# A minibinder for a cyanobacterial type I secretion target domain

The target is a type I secretion C-terminal target domain-containing protein from Cyanophyceae.

Target sequence: MTVSTNSTTLTLIGSNDRDTLIGTSGHDIIIGGLGGDTLTGGAGFDQFVYESFSDRTDKITDFNPDEDMVVLTDVFAEIGYQGIDPIADGYLQFVQTGSDARVQIDPDGVDGFHAFRTMAILENVTIESLSVGSNVIV

Starting binder sequence: SEELTPEEEELLEDVDEEEVESMLRKMQRQVRRQGGGEEAAEEILAEMLKENFSSPEKARAFVKKYARRIREALAAA

Structure prediction before any mutation:
Amino acid sequence: MTVSTNSTTLTLIGSNDRDTLIGTSGHDIIIGGLGGDTLTGGAGFDQFVYESFSDRTDKITDFNPDEDMVVLTDVFAEIGYQGIDPIADGYLQFVQTGSDARVQIDPDGVDGFHAFRTMAILENVTIESLSVGSNVIV
Amino acid sequence: SEELTPEEEELLEDVDEEEVESMLRKMQRQVRRQGGGEEAAEEILAEMLKENFSSPEKARAFVKKYARRIREALAAA
């Protein structure tokens, strides 16, 4: 027997402290805020939204590359990036660490003095499953 | 490597190893762009610490913890 239960869509907004945010089986919008947060989207097509470069570093425990998105649009607007290919331009990269994928941003690019910093750690995700314009939105 | 104080360890809790690797690669790239040498390395290190850490205490803790790796990255440039 299958019961379709939690199609509830939530917008969850964390504080400026370390938070634990847990979504539903619906299509949730999760904004962790400042502090290193632990985020769980649950089932459904969830959006993990970063409003600032300072909103790092979060751990996303159940990111599903086929359904979910990391939304970095506001971060790239904040740092003033207006290019077409942020990976080729040295502003964005994905790093595989064991079974986890790190989404990293360098706010001043390959020729600047800032290093890449981790925005999100996607647990049990391979970097080959990540694609700008699909599940990573710039 | 010198032992960090508990306060120094706390300052670096939010810096993961992949970020350290990115910092080391950036240092090496920047020194190469300036033609290498000890003066370039010192200038790049100072600028990198300023741009990557908001606190001088955190920057000093970083250098203390990663001194050998920093030296190796700068020498290889």

All structures and binding outcomes here are computed, not measured.

## Helices 2 and 3 against target residues 106 to 118

The first variant combines D14E, E19A, I44M and M48R, and the predicted outcome is a greatly destabilized complex. In the starting design, our template, E19 on helix 2 forms a salt bridge with target R117 and a hydrogen bond to the backbone of target T118, and alanine can do neither. Loop residue D14 only grazes that arginine, while I44 and M48 on helix 3 rest against target F113. The variant has no reliable pose, so the losses at these two patches cannot be weighed separately.

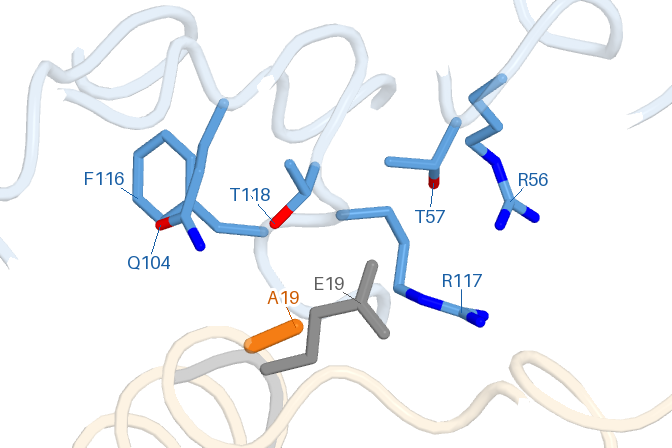
E19A laid onto the template's pose near target R117 and T118, with the old side chain gray, the new one orange and target residues blue. Throughout, dashed lines are the polar contacts of just the one model drawn; the text goes by what most predictions agree on, which may be fewer bonds.

From what the model says, E19Y, S22E, K26Q and E47G together likely diminish binding severely. The template's K26 pairs with target D106 and hydrogen-bonds to the target backbone at G109, G112 and H114, a site well suited to an ammonium group. Glutamine lacks that charge. The other mutations replace E19, the small S22 that bonds to the backbone of target F116, and E47 beside target F113. No convincing pose emerges.

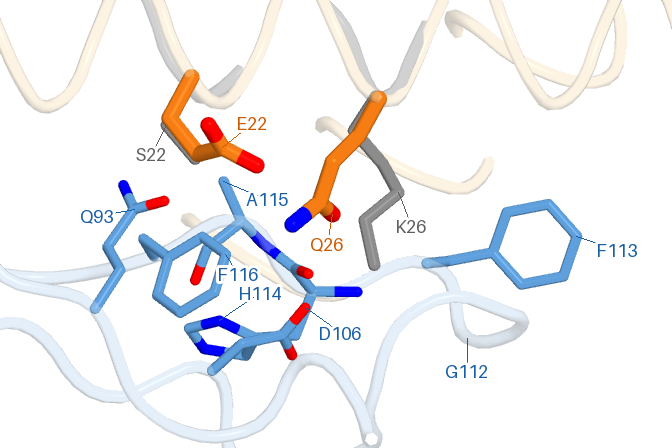
K26Q and S22E laid onto the template's pose, with target D106, H114 and F116.

For predicted binding, the set D14N, Q30Y, M48L and N52R is strongly detrimental. Two of the original residues are amides that recognize the target's main chain: Q30 bonds to it at D111 and G112, and N52 at F113 and A115. Larger side chains may not fit that geometry, though without a trustworthy pose I cannot single either out.

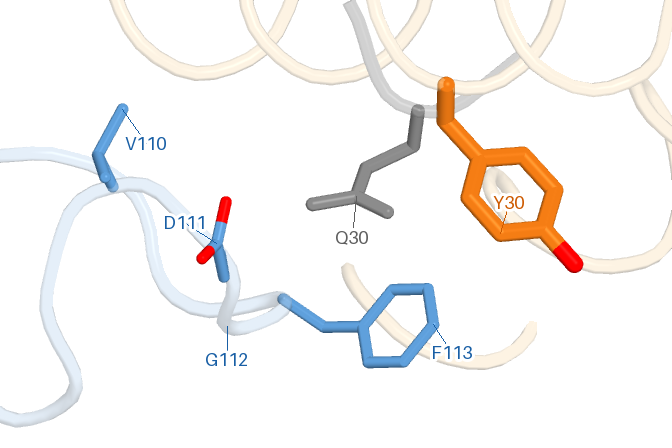
Q30Y laid onto the template's pose beside target D111, G112 and F113.

Carrying R29Q and Q30Y, the binder is predicted to bind worse than the template. R29 normally lies against target V110, bonds to its backbone and pairs with target D111. Glutamine gives up the charge and some reach, just as the neighboring amide is replaced. Both probably loosen the hold on this target loop, but the model cannot place the variant with confidence.

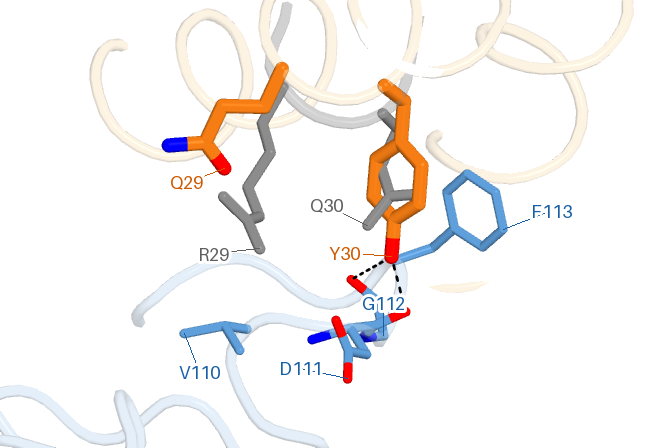
Q30Y and R29Q with target V110, D111, G112 and F113.

When E18A, E19K, E47Q and E51I are evaluated together, the computed call is very unfavorable. Alanine cannot match E18, which lies across target V95 and R102 and bonds to target T97. E19K puts a positive charge where target R117 had an acidic partner. With no dependable pose, these plausible costs obscure whatever the two helix 3 mutations do beside target F113.

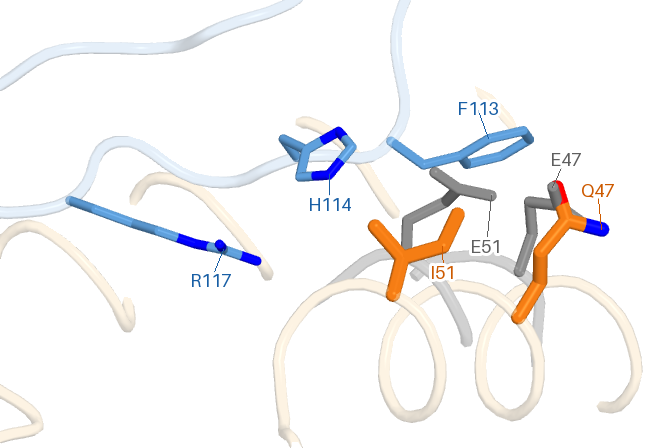
E51I and E47Q with target F113, H114 and R117.

The predicted outcome of M23F alone is a more stable complex. The helix 2 methionine lies against target A115 and R117, whereas the phenylalanine only brushes A115, so better direct packing does not explain the gain. However, binder D14 now forms a salt bridge with target R117. My inference is that the exchange lets the arginine settle against the binder's loop. M23F is carried into the template.

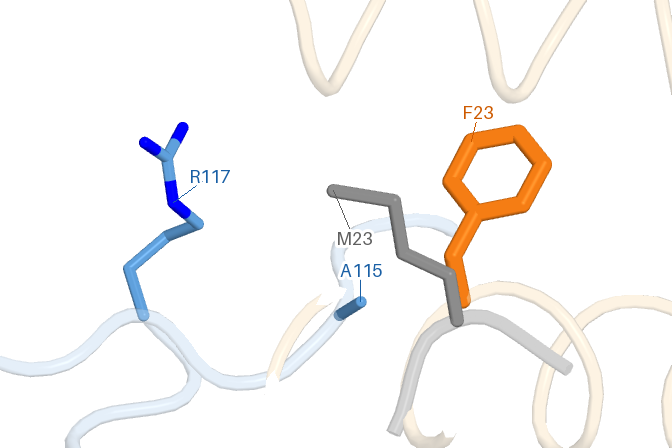
M23F beside target A115 and R117.

## The length of helix 2

According to the model, E18D, S22V, R29I and R33Q likely weaken binding greatly, and no clear pose is found. Aspartate shortens the reach of E18 across the target's strands, and valine lacks the hydroxyl that S22 offers the backbone of target F116. Further along the helix, both arginines that pair with target D111 are gone. Any of these could contribute.

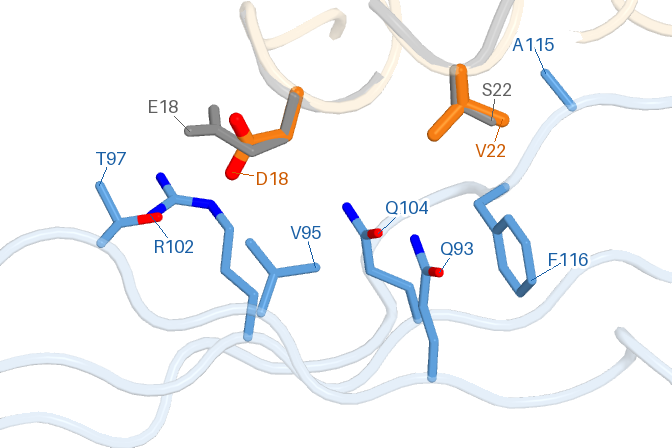
E18D and S22V laid onto the template's pose, with target V95, T97, R102 and F116.

The combination D14Y, E18Q, K26W and Q30Y is highly detrimental to modelled binding. It removes the newly gained salt bridge from D14 to target R117, neutralizes E18 beside target R102, and puts aromatic rings at both 26 and 30. Tryptophan seems a poor substitute for lysine among an aspartate and several backbone groups, but there is no credible pose to check this against.

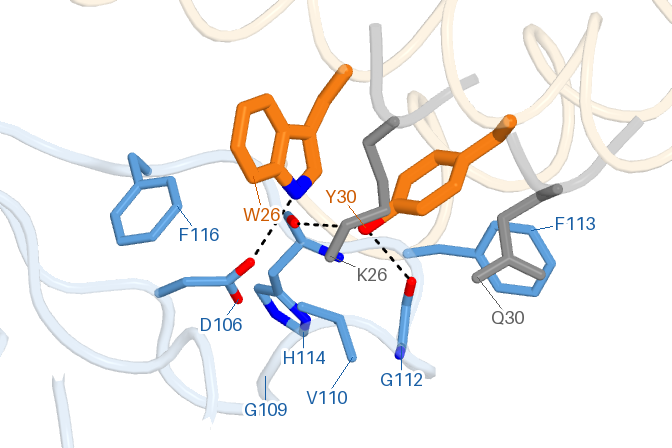
K26W and Q30Y with target D106, G112, F113 and H114.

## The target loop around D111 and F113

With Q30Y and E51Q, the binder is expected to bind far worse than the template. Here there is a pose to read. Y30 bonds to the target backbone from V110 to G112 and lies against target G112 and F113, while Q51 removes a negative charge near target D108. Locally this looks reasonable, but binder R29 loses its salt bridge to target D111, and binder R33 loses its packing and backbone hydrogen bond there. The ring may gain contacts at its neighbors' expense.

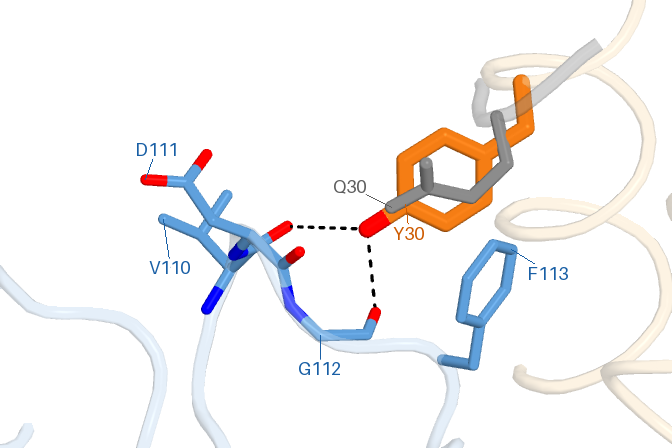
Q30Y with target V110, D111, G112 and F113.

For E13D, Q30Y, Q34N and R60Y, the computed verdict is strongly unfavorable. Shortening loop residue E13 costs a salt bridge with target R18, while binder positions 34 and 60 make no lasting contact before or after. Y30 keeps the backbone bonds to target D111 and G112, yet R29 again loses its salt bridge and R33 its backbone bond. That repetition points toward the tyrosine, although it is never tested alone.

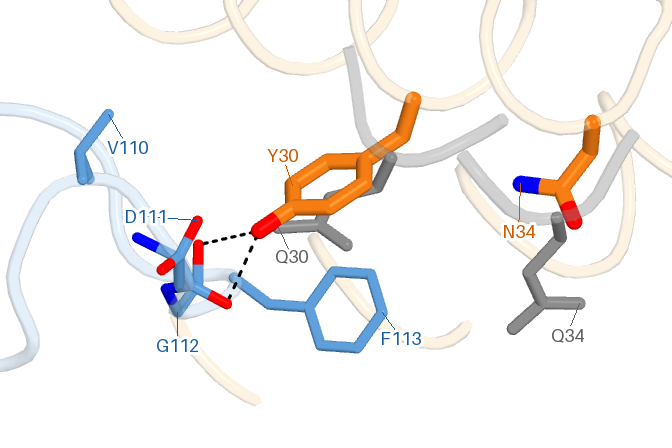
Q30Y and Q34N with target residues V110 to F113.

Together, E51R and S54D are predicted to stabilize the complex. E51 on helix 3 holds its negative charge close to target D108. Arginine turns that into a salt bridge and lies along target F113 and H114. Loop position 54 has no persistent target contact as either residue, so the charge reversal is the likelier cause, though the two are not separated. Both join the template.

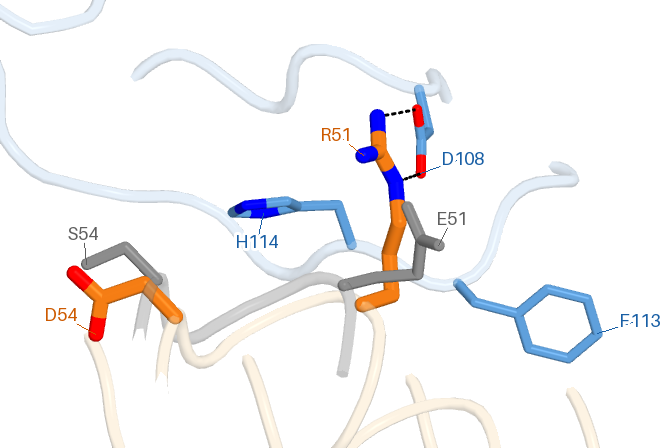
E51R and S54D with target D108, F113 and H114.

The model suggests that D14M, F23Y, K26Y and R33A diminish binding sharply. Three salt-bridge partners disappear at once: D14 for target R117, K26 for target D106 and R33 for target D111. That could well explain why no firm pose remains, and it tells us little about adding a hydroxyl at binder position 23.

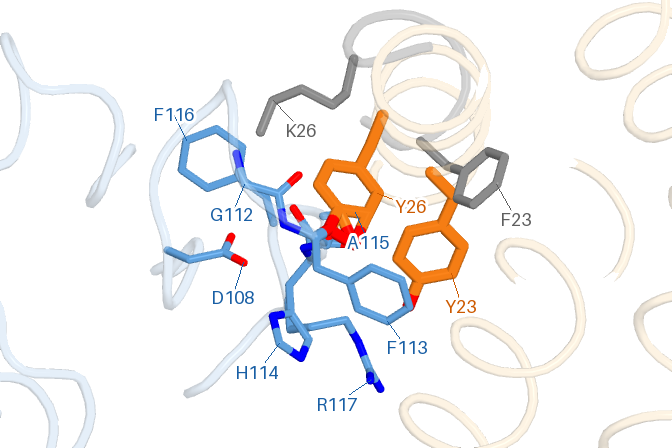
K26Y and F23Y with target D108, F113, H114, A115 and R117.

For predicted binding, the pair R33K and Q34M is neutral. Lysine keeps the salt bridge to target D111 but loses the arginine's packing against it, and M34 stays clear of the target much as Q34 does. The charge appears to be what counts at position 33. The template stays as it is.

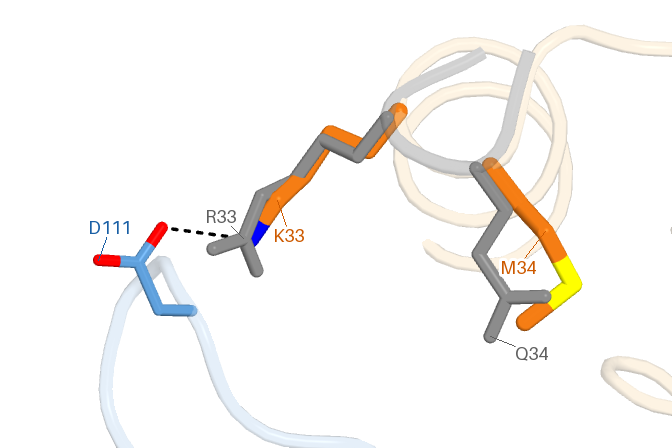
R33K and Q34M near target D111.

Bearing E21K and R51V, the binder is predicted to bind about as well as the template. Position 21 on helix 2 makes no steady contact either way. V51 gives up the salt bridge to target D108 but still rests against target F113 and H114, and small contacts elsewhere are both gained and lost. This suggests that the earlier gain owed more to removing the glutamate than to forming an ion pair. Neither mutation is kept from this variant.

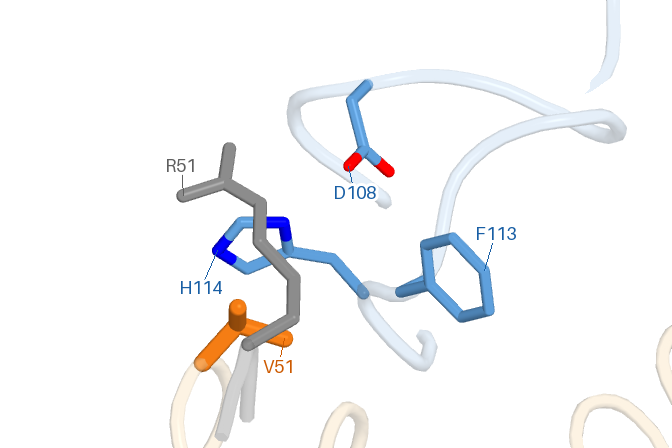
R51V with target D108, F113 and H114.

The computed assessment of K26H with Q30Y is very unfavorable, and the pose is uncertain. Histidine is shorter than lysine and mostly uncharged, so it is unlikely to satisfy target D106 and three backbone groups together. Since Q30Y also accompanies large losses with K26 intact, the histidine's share cannot be determined.

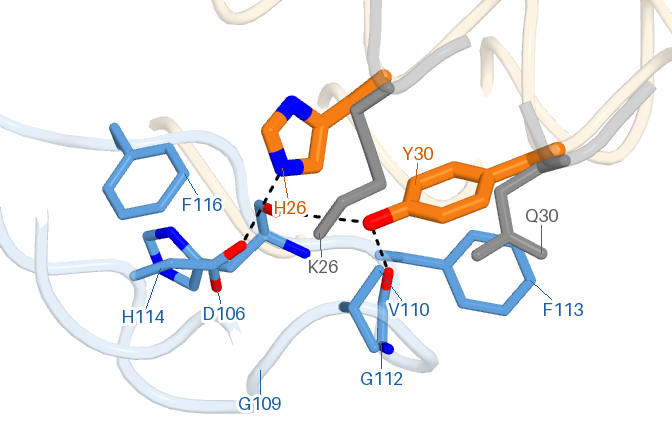
K26H and Q30Y with target D106, G109, G112 and H114.

On its own, R33K leaves the predicted stability of the complex essentially unchanged. Again the salt bridge to target D111 survives and the packing against it goes. This isolates the mutation and supports the idea that either basic residue serves. The template retains arginine.

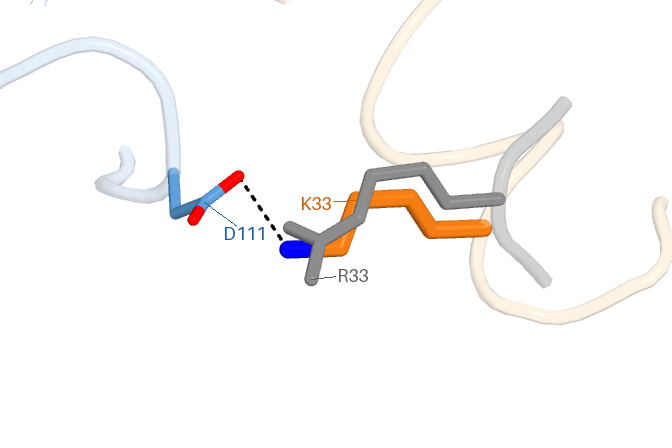
R33K beside target D111.

## The rim around target F113 and the strands near R102

From the model, E21K, R33K, I44V and E47Q together likely enhance binding. K21 stays off the target and K33 pairs with target D111, and both have appeared in neutral variants. That directs attention to helix 3, where V44 hardly reaches target F113 and Q47 keeps the glutamate's contact with that ring. The contacts offer no obvious explanation, and binder E18 even loses its hydrogen bond to target T97. Less negative charge facing an acidic target loop may help, but no single mutation can be credited. All four enter the template.

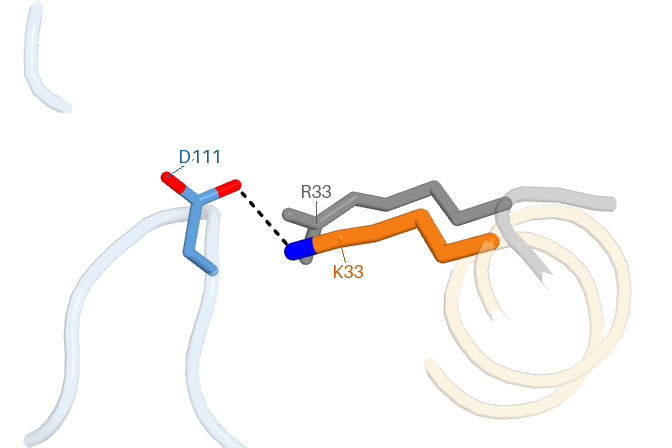
R33K, one of this variant's four mutations, beside target D111.

For expected binding, D14E, E18R, R51H and N52P are severely detrimental. E18R brings a positive charge up to target R102, and proline removes the amide with which N52 bonds to target F113, H114 and A115, perhaps also distorting helix 3. R51H likely forfeits the pairing with target D108, while D14E lengthens a partner of target R117. No pose is secure enough to divide the blame, and the template stands.

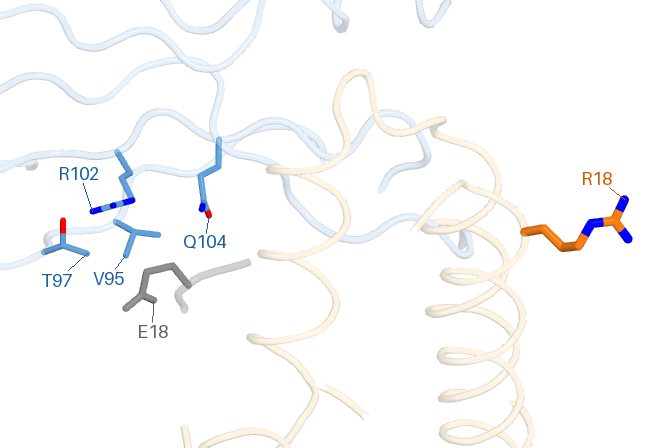
E18R laid onto the template's pose, with target V95, T97, R102 and Q104.

## What the target wants from a binder

The best design carries E21K, M23F, R33K, I44V, E47Q, E51R and S54D. It has a confidently modelled interface and is predicted to bind far better than the starting design.

Final binder sequence: SEELTPEEEELLEDVDEEEVKSFLRKMQRQVRKQGGGEEAAEEVLAQMLKRNFDSPEKARAFVKKYARRIREALAAA

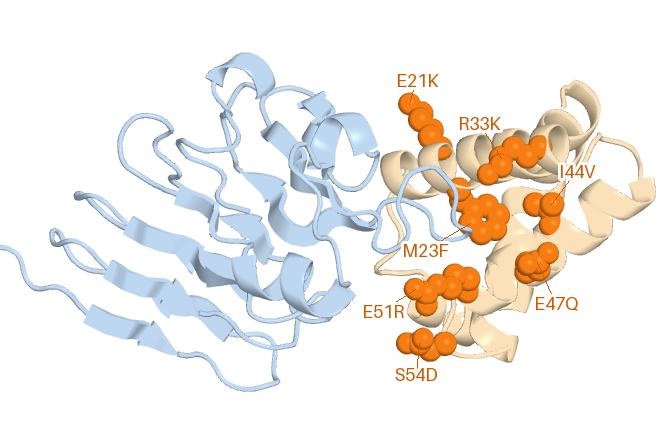
The whole final complex, with the target pale blue, the binder pale orange and side chains that differ from the start as orange spheres.

The predictions favor a binder that matches two oppositely charged regions. Facing target R102 and R117, it keeps acidic residues at 14, 16, 18 and 19, with phenylalanine preferred to methionine nearby at 23. Facing the target's acidic loop, it keeps K26 for D106, and R29 plus arginine or lysine at 33 for D111. At binder position 51, near target D108, arginine or valine appears preferable to glutamate.

The favored designs also satisfy the target's exposed backbone through binder S22, K26, Q30 and N52, so a small hydroxyl, a lysine and two amides are the safest choices there. Binder Q30, Q47, M48 and R51 surround target F113, with valine acceptable at 44. Binder positions 21, 34 and 54 make no steady contact and seem more permissive.

The predictions argue against tyrosine at 30, replacing K26 or N52, stripping the charges that face target D111, and putting basic residues at 18 or 19. These warnings all come from variants with several mutations, so they are firmer for the combinations than for any one residue.